Interviewer: The target is a methyltransferase domain-containing protein from Sordariomycetes.

Its sequence: MADSTPKAAASPPAGSPKSPKSPKSPQSVASPAAPASAAATAATPTPQSPPTEAAETPATIEIDDGSTDDASTIDDRISSYTASLTSSVVDYPTEYGRRYHAFRSGVKTIGDRLFLAPIDAAKTHRILDVGTGTGIWAIEMGDLFPNAEILGNDLSAIQPPWVPPNVKFEIDDVESEWIGHNKYDFIFSRYMAGALADWPTYMRRVYENLNPGGWAEFQDWDYMLYSDDGTTEGTELLKWMGYFMDACEALGRDGQVGPKLETLVRENTGLINIVHKPFKIPAGPWAKDAHLKDIGMCNLIQMLDGLEAFTLRLLCGVLGWTKEEVLVLLTGVRNELRTGKAHAWLHYNVVYGQKPKEEEN

The starting minibinder: MFDEKDRQLIWELLEMLDGILTDEEFKELMDKLSDESVKSAEAAAEVLLEAFEKKREEFKNKGYKKTDNIDKFIDRFYELIEELRNR

Backbone model:
Amino acid sequence: MADSTPKAAASPPAGSPKSPKSPKSPQSVASPAAPASAAATAATPTPQSPPTEAAETPATIEIDDGSTDDASTIDDRISSYTASLTSSVVDYPTEYGRRYHAFRSGVKTIGDRLFLAPIDAAKTHRILDVGTGTGIWAIEMGDLFPNAEILGNDLSAIQPPWVPPNVKFEIDDVESEWIGHNKYDFIFSRYMAGALADWPTYMRRVYENLNPGGWAEFQDWDYMLYSDDGTTEGTELLKWMGYFMDACEALGRDGQVGPKLETLVRENTGLINIVHKPFKIPAGPWAKDAHLKDIGMCNLIQMLDGLEAFTLRLLCGVLGWTKEEVLVLLTGVRNELRTGKAHAWLHYNVVYGQKPKEEEN
Amino acid sequence: MFDEKDRQLIWELLEMLDGILTDEEFKELMDKLSDESVKSAEAAAEVLLEAFEKKREEFKNKGYKKTDNIDKFIDRFYELIEELRNR
């Protein structure tokens, strides 16, 4: 059962010049700050059921032996993958891969779930989606929890043409003081790494705005690329990642907040029952496991499709590179991604915890 | 079989449907568009329109509320459908 990419796009703006690749992803409203954030932000979870056994990521990802894996094989697999989504009608997957890639990455990463926290549906009446982006998570939660109020907030006003009756969106800066009077039974925070400068304050505000017994869940990337076998050493891909980290530092943002989420929660909140679930996510289709291979293919396509525009924005816009310098770097990066020789992966981190219940006596 | 204008119209319609369909529904739509029986712009328009109308009825039955941009969205969708249909 292969699901299409989730809807991350809000209503398309009118009158834009034709751009077959709409790099202005609808989710970019909040903050298209980081490459892995942009690549992963479009993910939209599917309805809740228990994860399959394939949802958990092993400590070491077994490599698909290269008996048929060479550069031409990977390019053929990219073409076959996109062709399976196209017909004699259109080249749609290439031009609209944003949603398809986001769905596969987001849905499959945590086992086809919208969230992992063990919230109690009977006691969950108010839910907050922080940095809602396109609002798709909030909409799906509205369907899943029809008797709860779902609020999505974001720095910009994007709304789908239809929303469930229990879903509302507000423009809000979550780094400013939270003014609302009502607290929440569940606060969901995903892909905020590029959007926030002061994580300790954010964590305290989330905690303060939970009802007793309420849950908070945080999901974010470590944008650094890793390998288990050293195949990223000396690559243009790893150099590119280093430049991305330099750009994050210049912007005052932490490109590696994902692995720090548990510490941030423990140090800045009174949450209990804290669980940290790390996921290893391949950056290409080099894994033997079919599930991880599929996620890796989605990530590869997203990286290749968005690489130039994203890198130009960061390296030229933040680090002062020339366009020509960027294009030269990217020639090497694209070649390395297409050979599949670098067995790169990223950390995706889910941390959730519960605000203590009031004393029961 | 489909020229550049046909593709551009279908892409824009797909982008609009991508914004309202679930991932499973979008996959089913792409499978239907890829079927060998879809050989003309008119046939593609009918598949896309059917998906849109089914989803509108679902939203109505679920009591979904409309947002400020609904009229422009609906008008644009039908405009593109009619243009594709007349190819």

Designer: All structures and binding changes described here are predicted, not measured.

Interviewer: What happens with T67I and F73Y? Binder Thr67 hydrogen-bonds to the backbone of target Pro160 and Pro161, while Phe73 rests against Pro161 and Trp162.

Designer: The design ranks lower. Tyr73 keeps both partners, but Ile67 retains only its backbone-to-backbone hydrogen bond and loses touch with target Gln159 and Val163. The missing threonine hydroxyl may matter, though neither change is tested alone.

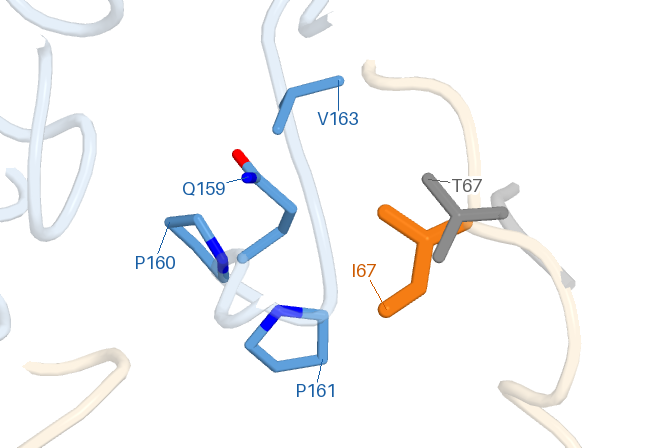
T67I near target Gln159, Pro160, Pro161 and Val163, with the old side chain gray, the new one orange and the target blue. Dashes in these pictures mark polar contacts in a single prediction; the description keeps to bonds found in a majority of the models.

Interviewer: And I20D with F26L? Ile20 lies against target Pro161 and Trp162, and Phe26 against Tyr92.

Designer: That is a large predicted loss, with no reliable placement of the binder. Putting a charge against nonpolar rings is plausibly costly, and the smaller leucine may contribute.

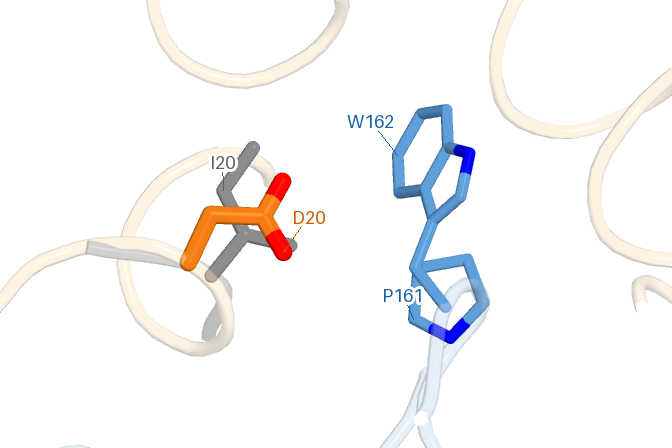
I20D, overlaid on the parent's pose, with target Pro161 and Trp162.

Interviewer: What about E12L and Y64M? Glu12 has no lasting target contact. Tyr64, in a binder loop, hydrogen-bonds to target Asp143 and covers Trp162, Val163 and Pro164.

Designer: It ranks far lower, and the binding position is uncertain. Methionine offers neither ring nor hydroxyl, making Y64M the likelier cause.

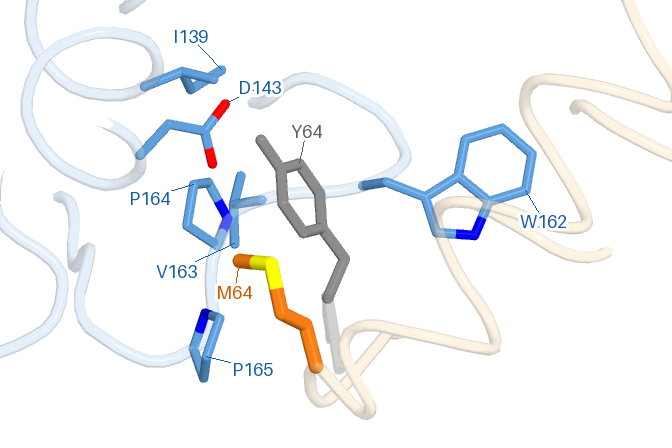
Y64M, overlaid on the parent's pose, near target Asp143, Trp162 and Pro164.

Interviewer: Take G19E, E24L, Y64H and F73Y. Gly19 grazes target Arg99, Glu24 has no regular partner, and Tyr64 and Phe73 both touch Trp162.

Designer: This comes out far behind in the prediction, without a dependable pose. Histidine may be too short to replace tyrosine, but the other changes cloud that reading.

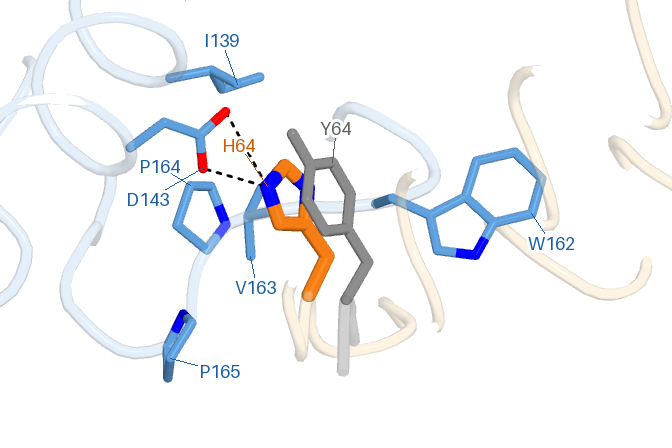
Y64H near target Asp143, Trp162 and Pro164.

Interviewer: How about E15L, M30F, V38S and K66E? Glu15 brushes target Tyr92, Met30 brushes Leu85 and Tyr92, and Lys66 skims Pro161 and Trp162. Val38 has no steady partner.

Designer: It ranks about level, so the parent sequence stays. Phe30 meets target Leu85 and Thr86, while binder Arg7 leaves Val90 as the pose moves. These peripheral positions may be tolerant, or their effects may cancel.

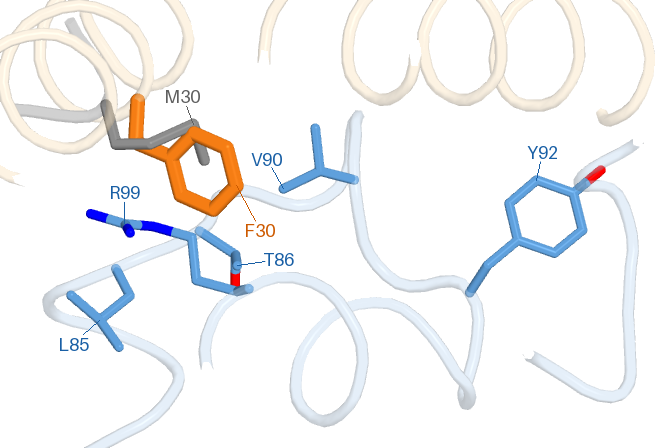
M30F near target Leu85, Thr86 and Tyr92.

Interviewer: Consider I10M, E24Q, K65T and I70P, with Glu24 free of steady contacts. Ile10 touches target Val89 and Val90, Lys65 lies along Val163 and Pro165 and bonds to Val167's backbone, and Ile70 meets Pro161 and Trp162.

Designer: The result is a predicted loss. Met10 gives up Val89, Thr65 loses the Val167 bond, and both Pro70 and binder Phe73 leave Trp162. Proline lacks a backbone NH and may distort the fourth helix.

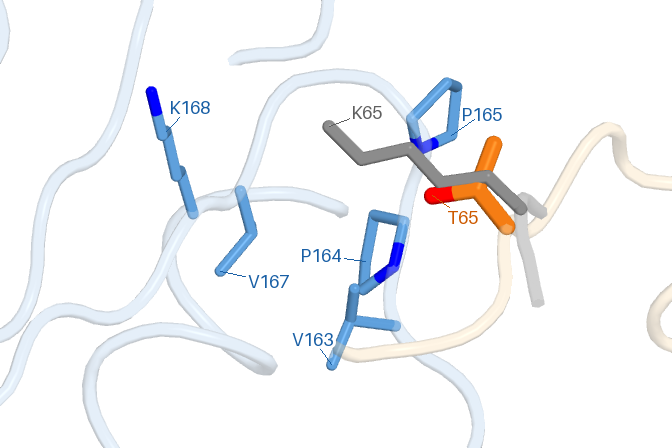
K65T near target Val163, Pro165 and Val167.

Interviewer: What do E12G, L14I, F26L and F73L do? Glu12 lacks a stable partner, Leu14 and Phe26 touch target Tyr92, and Phe73 touches Pro161 and Trp162.

Designer: The design ranks much lower, with no trustworthy pose. Removing aromatic rings could loosen the packing, and glycine could weaken the first helix.

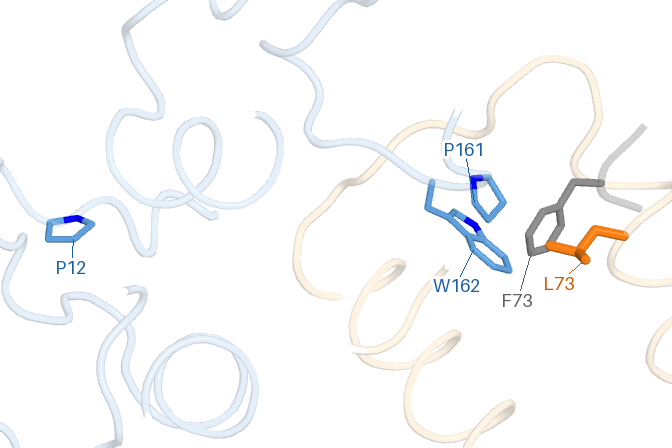
F73L near target Pro161 and Trp162.

Interviewer: And D18L with I20A? Asp18 forms salt bridges with target Arg98 and Arg99, and Ile20 sits against Pro161 and Trp162.

Designer: The predicted loss is large. Leu18 touches Arg99 but cannot pair with its charge, and Ala20 loses its hold on the target. The binder shifts, and its first helix sheds contacts with target Val90 and Tyr92. Alanine is probably too small here, though the lost salt bridges could also count.

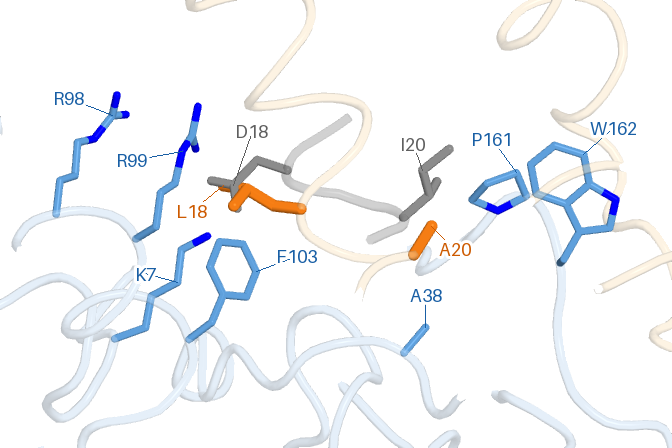
D18L and I20A with target Arg98, Arg99, Pro161 and Trp162.

Interviewer: What about D23W and K27N in the second helix? Asp23 touches target Phe103, while Lys27 makes no consistent contact.

Designer: It comes out behind in the prediction. Trp23 spreads across target Gly97, Tyr100, His101 and Arg104 in a shifted pose. That broader contact does not explain the loss.

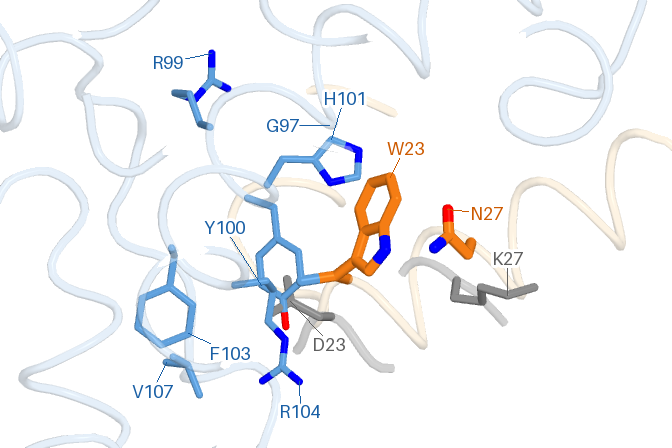
D23W and K27N near target Tyr100, His101, Phe103 and Arg104.

Interviewer: Now take R7L, E15D, Y64F and I74V. Arg7 touches target Val90, Glu15 grazes Tyr92, Tyr64 bonds to Asp143, and Ile74 meets Trp162.

Designer: This ranks lower. Leu7 moves to target Ser88 and Val89, Asp15 reaches Tyr96, and Val74 keeps Trp162. Phe64 still covers Trp162 through Pro164 but loses Asp143, suggesting that the hydroxyl matters as well as the ring.

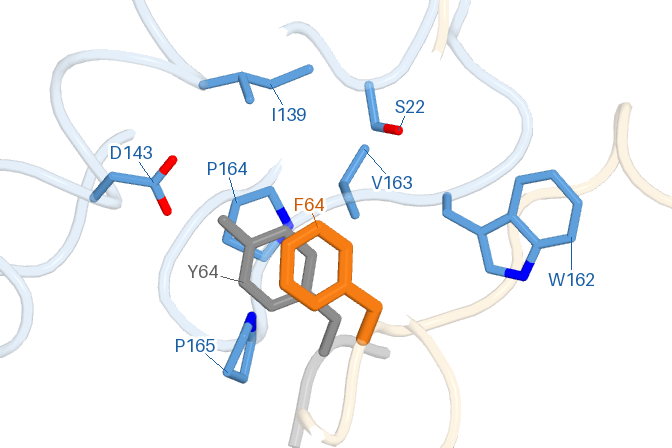
Y64F near target Asp143, Trp162, Val163 and Pro164.

Interviewer: How do D18Y and G63R fare? Asp18 pairs with target Arg98 and Arg99, and Gly63 just reaches Pro165.

Designer: They give a predicted loss. Tyr18 lies against target Tyr96 and Arg99 and bonds to Tyr100's backbone, while Arg63 remains marginal. Binder Arg7 and Leu14 lose their partners, so the bulky ring may displace the first helix.

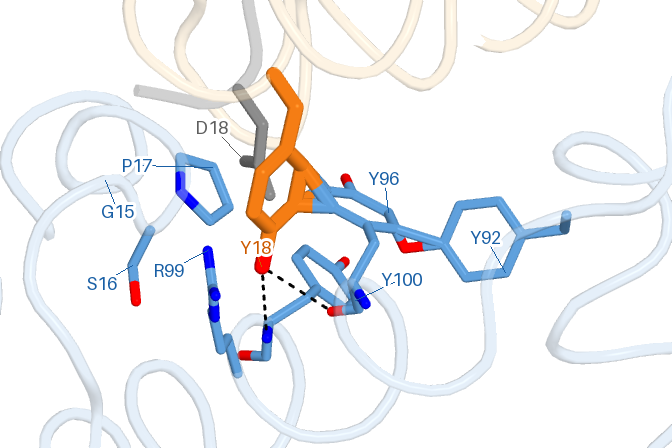
D18Y near target Tyr96, Arg99 and Tyr100.

Interviewer: And D18L with M30Q? Asp18 has those same salt bridges, and Met30 lightly touches target Leu85 and Tyr92.

Designer: This ranks higher and becomes the parent sequence. Leu18 settles against target Tyr100, and Gln30 has no steady contact. The pose shifts, giving binder Glu15 a hydrogen bond to target Thr94 while contacts with Val89 and Val90 are lost. Leucine may suit that aromatic surface, though M30Q could share the credit. The salt bridges appear dispensable, which points toward I20A in the earlier D18L design.

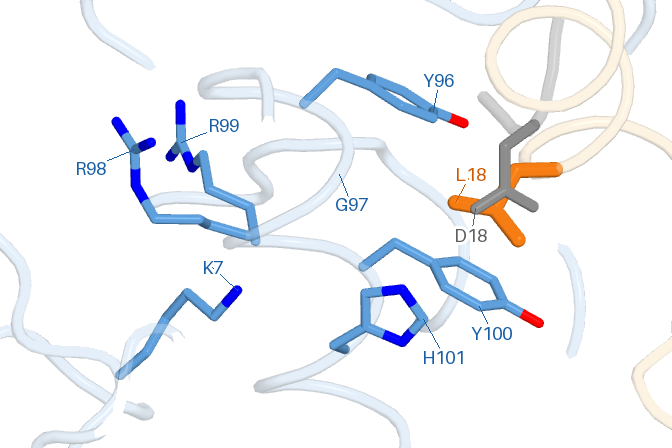
D18L near target Arg98, Arg99 and Tyr100.

Interviewer: What about R7K and D68G? In this parent, neither residue holds a steady target contact.

Designer: The design falls far behind in the prediction. The pose moves, Lys7 finds no lasting partner, and Gly68 only brushes target Gln159. The contacts do not explain this, although glycine might loosen the binder loop.

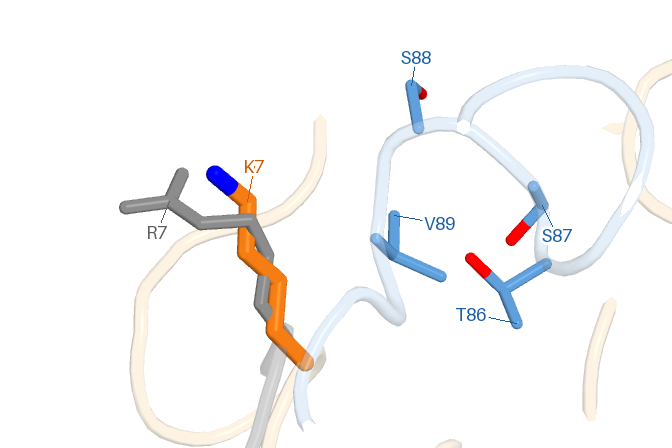
R7K near target Thr86, Ser87, Ser88 and Val89.

Interviewer: Consider D23E, S34N, N69A and I70T. Asp23 now hydrogen-bonds to target Tyr100, Ser34 grazes Ser84, Asn69 bonds to Gln159's backbone, and Ile70 touches Pro161 and Trp162.

Designer: It is a predicted gain, and all these changes enter the parent sequence. Glu23 reaches target Arg104, Asn34 stays peripheral, and Ala69 rests on Gln159. Thr70 keeps Trp162 and bonds to Pro161's backbone, while binder Thr67 gives up its side-chain bond there. Binder Lys62 gains a salt bridge with target Asp143. Threonine's mix of hydroxyl and methyl may suit this spot, but no change is isolated.

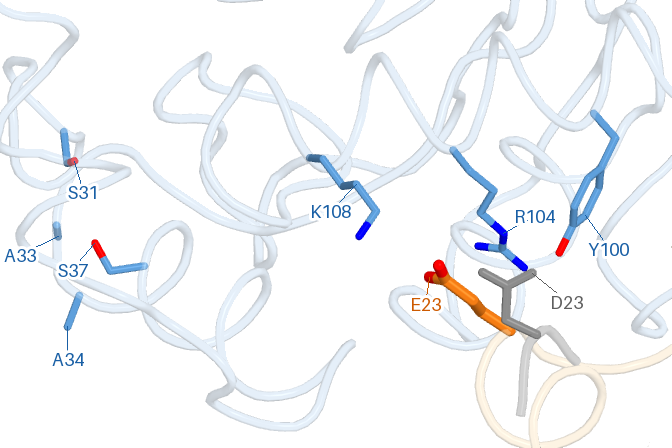
D23E near target Tyr100, Arg104 and Lys108.

Interviewer: And E4I, E23L, F52V and Y64F? Glu4 has no regular partner, Glu23 touches target Arg104, Phe52 meets Trp162, and Tyr64 bonds to Asp143.

Designer: It ranks far lower. Leu23 turns to target Tyr100, Val52 loses Trp162, and Phe64 again loses Asp143. Binder Phe2 and Ile10 also leave target Leu85. A weaker grip around Trp162 and Asp143 is a plausible cause.

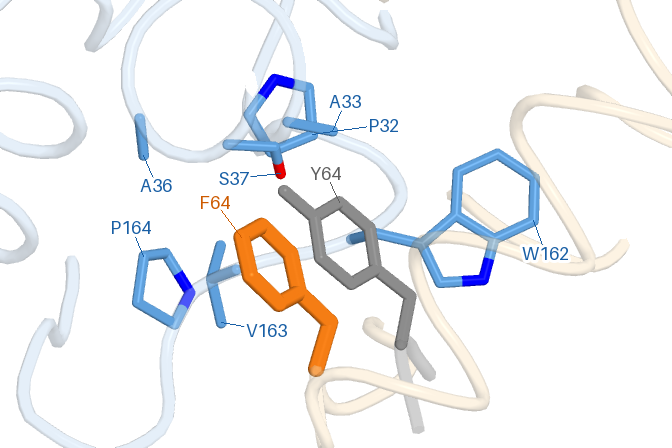
Y64F near target Trp162, Val163 and Pro164.

Interviewer: Which design is best overall?

Designer: The one carrying D18L, D23E, M30Q, S34N, N69A and I70T. It ranks far higher than the start, with a confidently predicted interface.

Its sequence: MFDEKDRQLIWELLEMLLGILTEEEFKELQDKLNDESVKSAEAAAEVLLEAFEKKREEFKNKGYKKTDATDKFIDRFYELIEELRNR

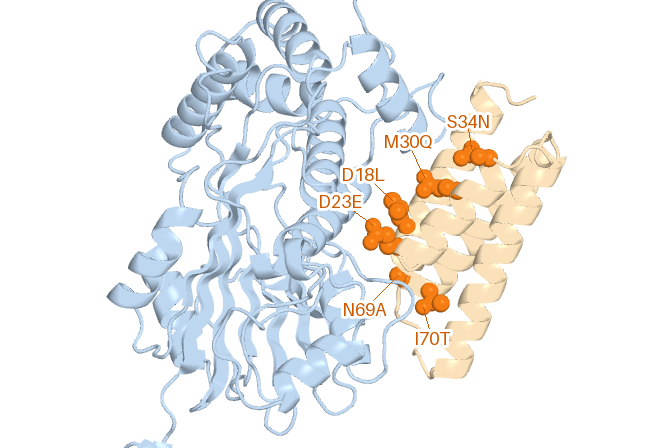
The final complex, with the target pale blue, the binder pale orange and changed side chains as orange spheres.

Interviewer: What does this target want from a binder?

Designer: The predictions favor a largely nonpolar cradle for target Trp162, built from binder Ile20, Phe52, Phe59, Tyr64, Phe73 and Ile74 together with Arg56. They also favor polar anchors along that target loop: Lys65's backbone bonded to Val163, and threonines at 67 and 70 bonded to the backbone of Pro160 and Pro161. Target Asp143 takes Tyr64's hydroxyl and Lys62's positive charge.

Elsewhere, the favored design places binder Leu18 on target Tyr100, Glu23 by Arg104, Trp11 and Glu15 at Thr94, and Phe2, Arg7 and Ile10 on Leu85.

Since the changes come in groups, the cautions are inferences. The predictions disfavor replacing binder Tyr64, shrinking or charging Ile20, trimming the phenylalanines around target Trp162, and introducing large rings at binder positions 18 or 23, proline at 70 or glycine at 68.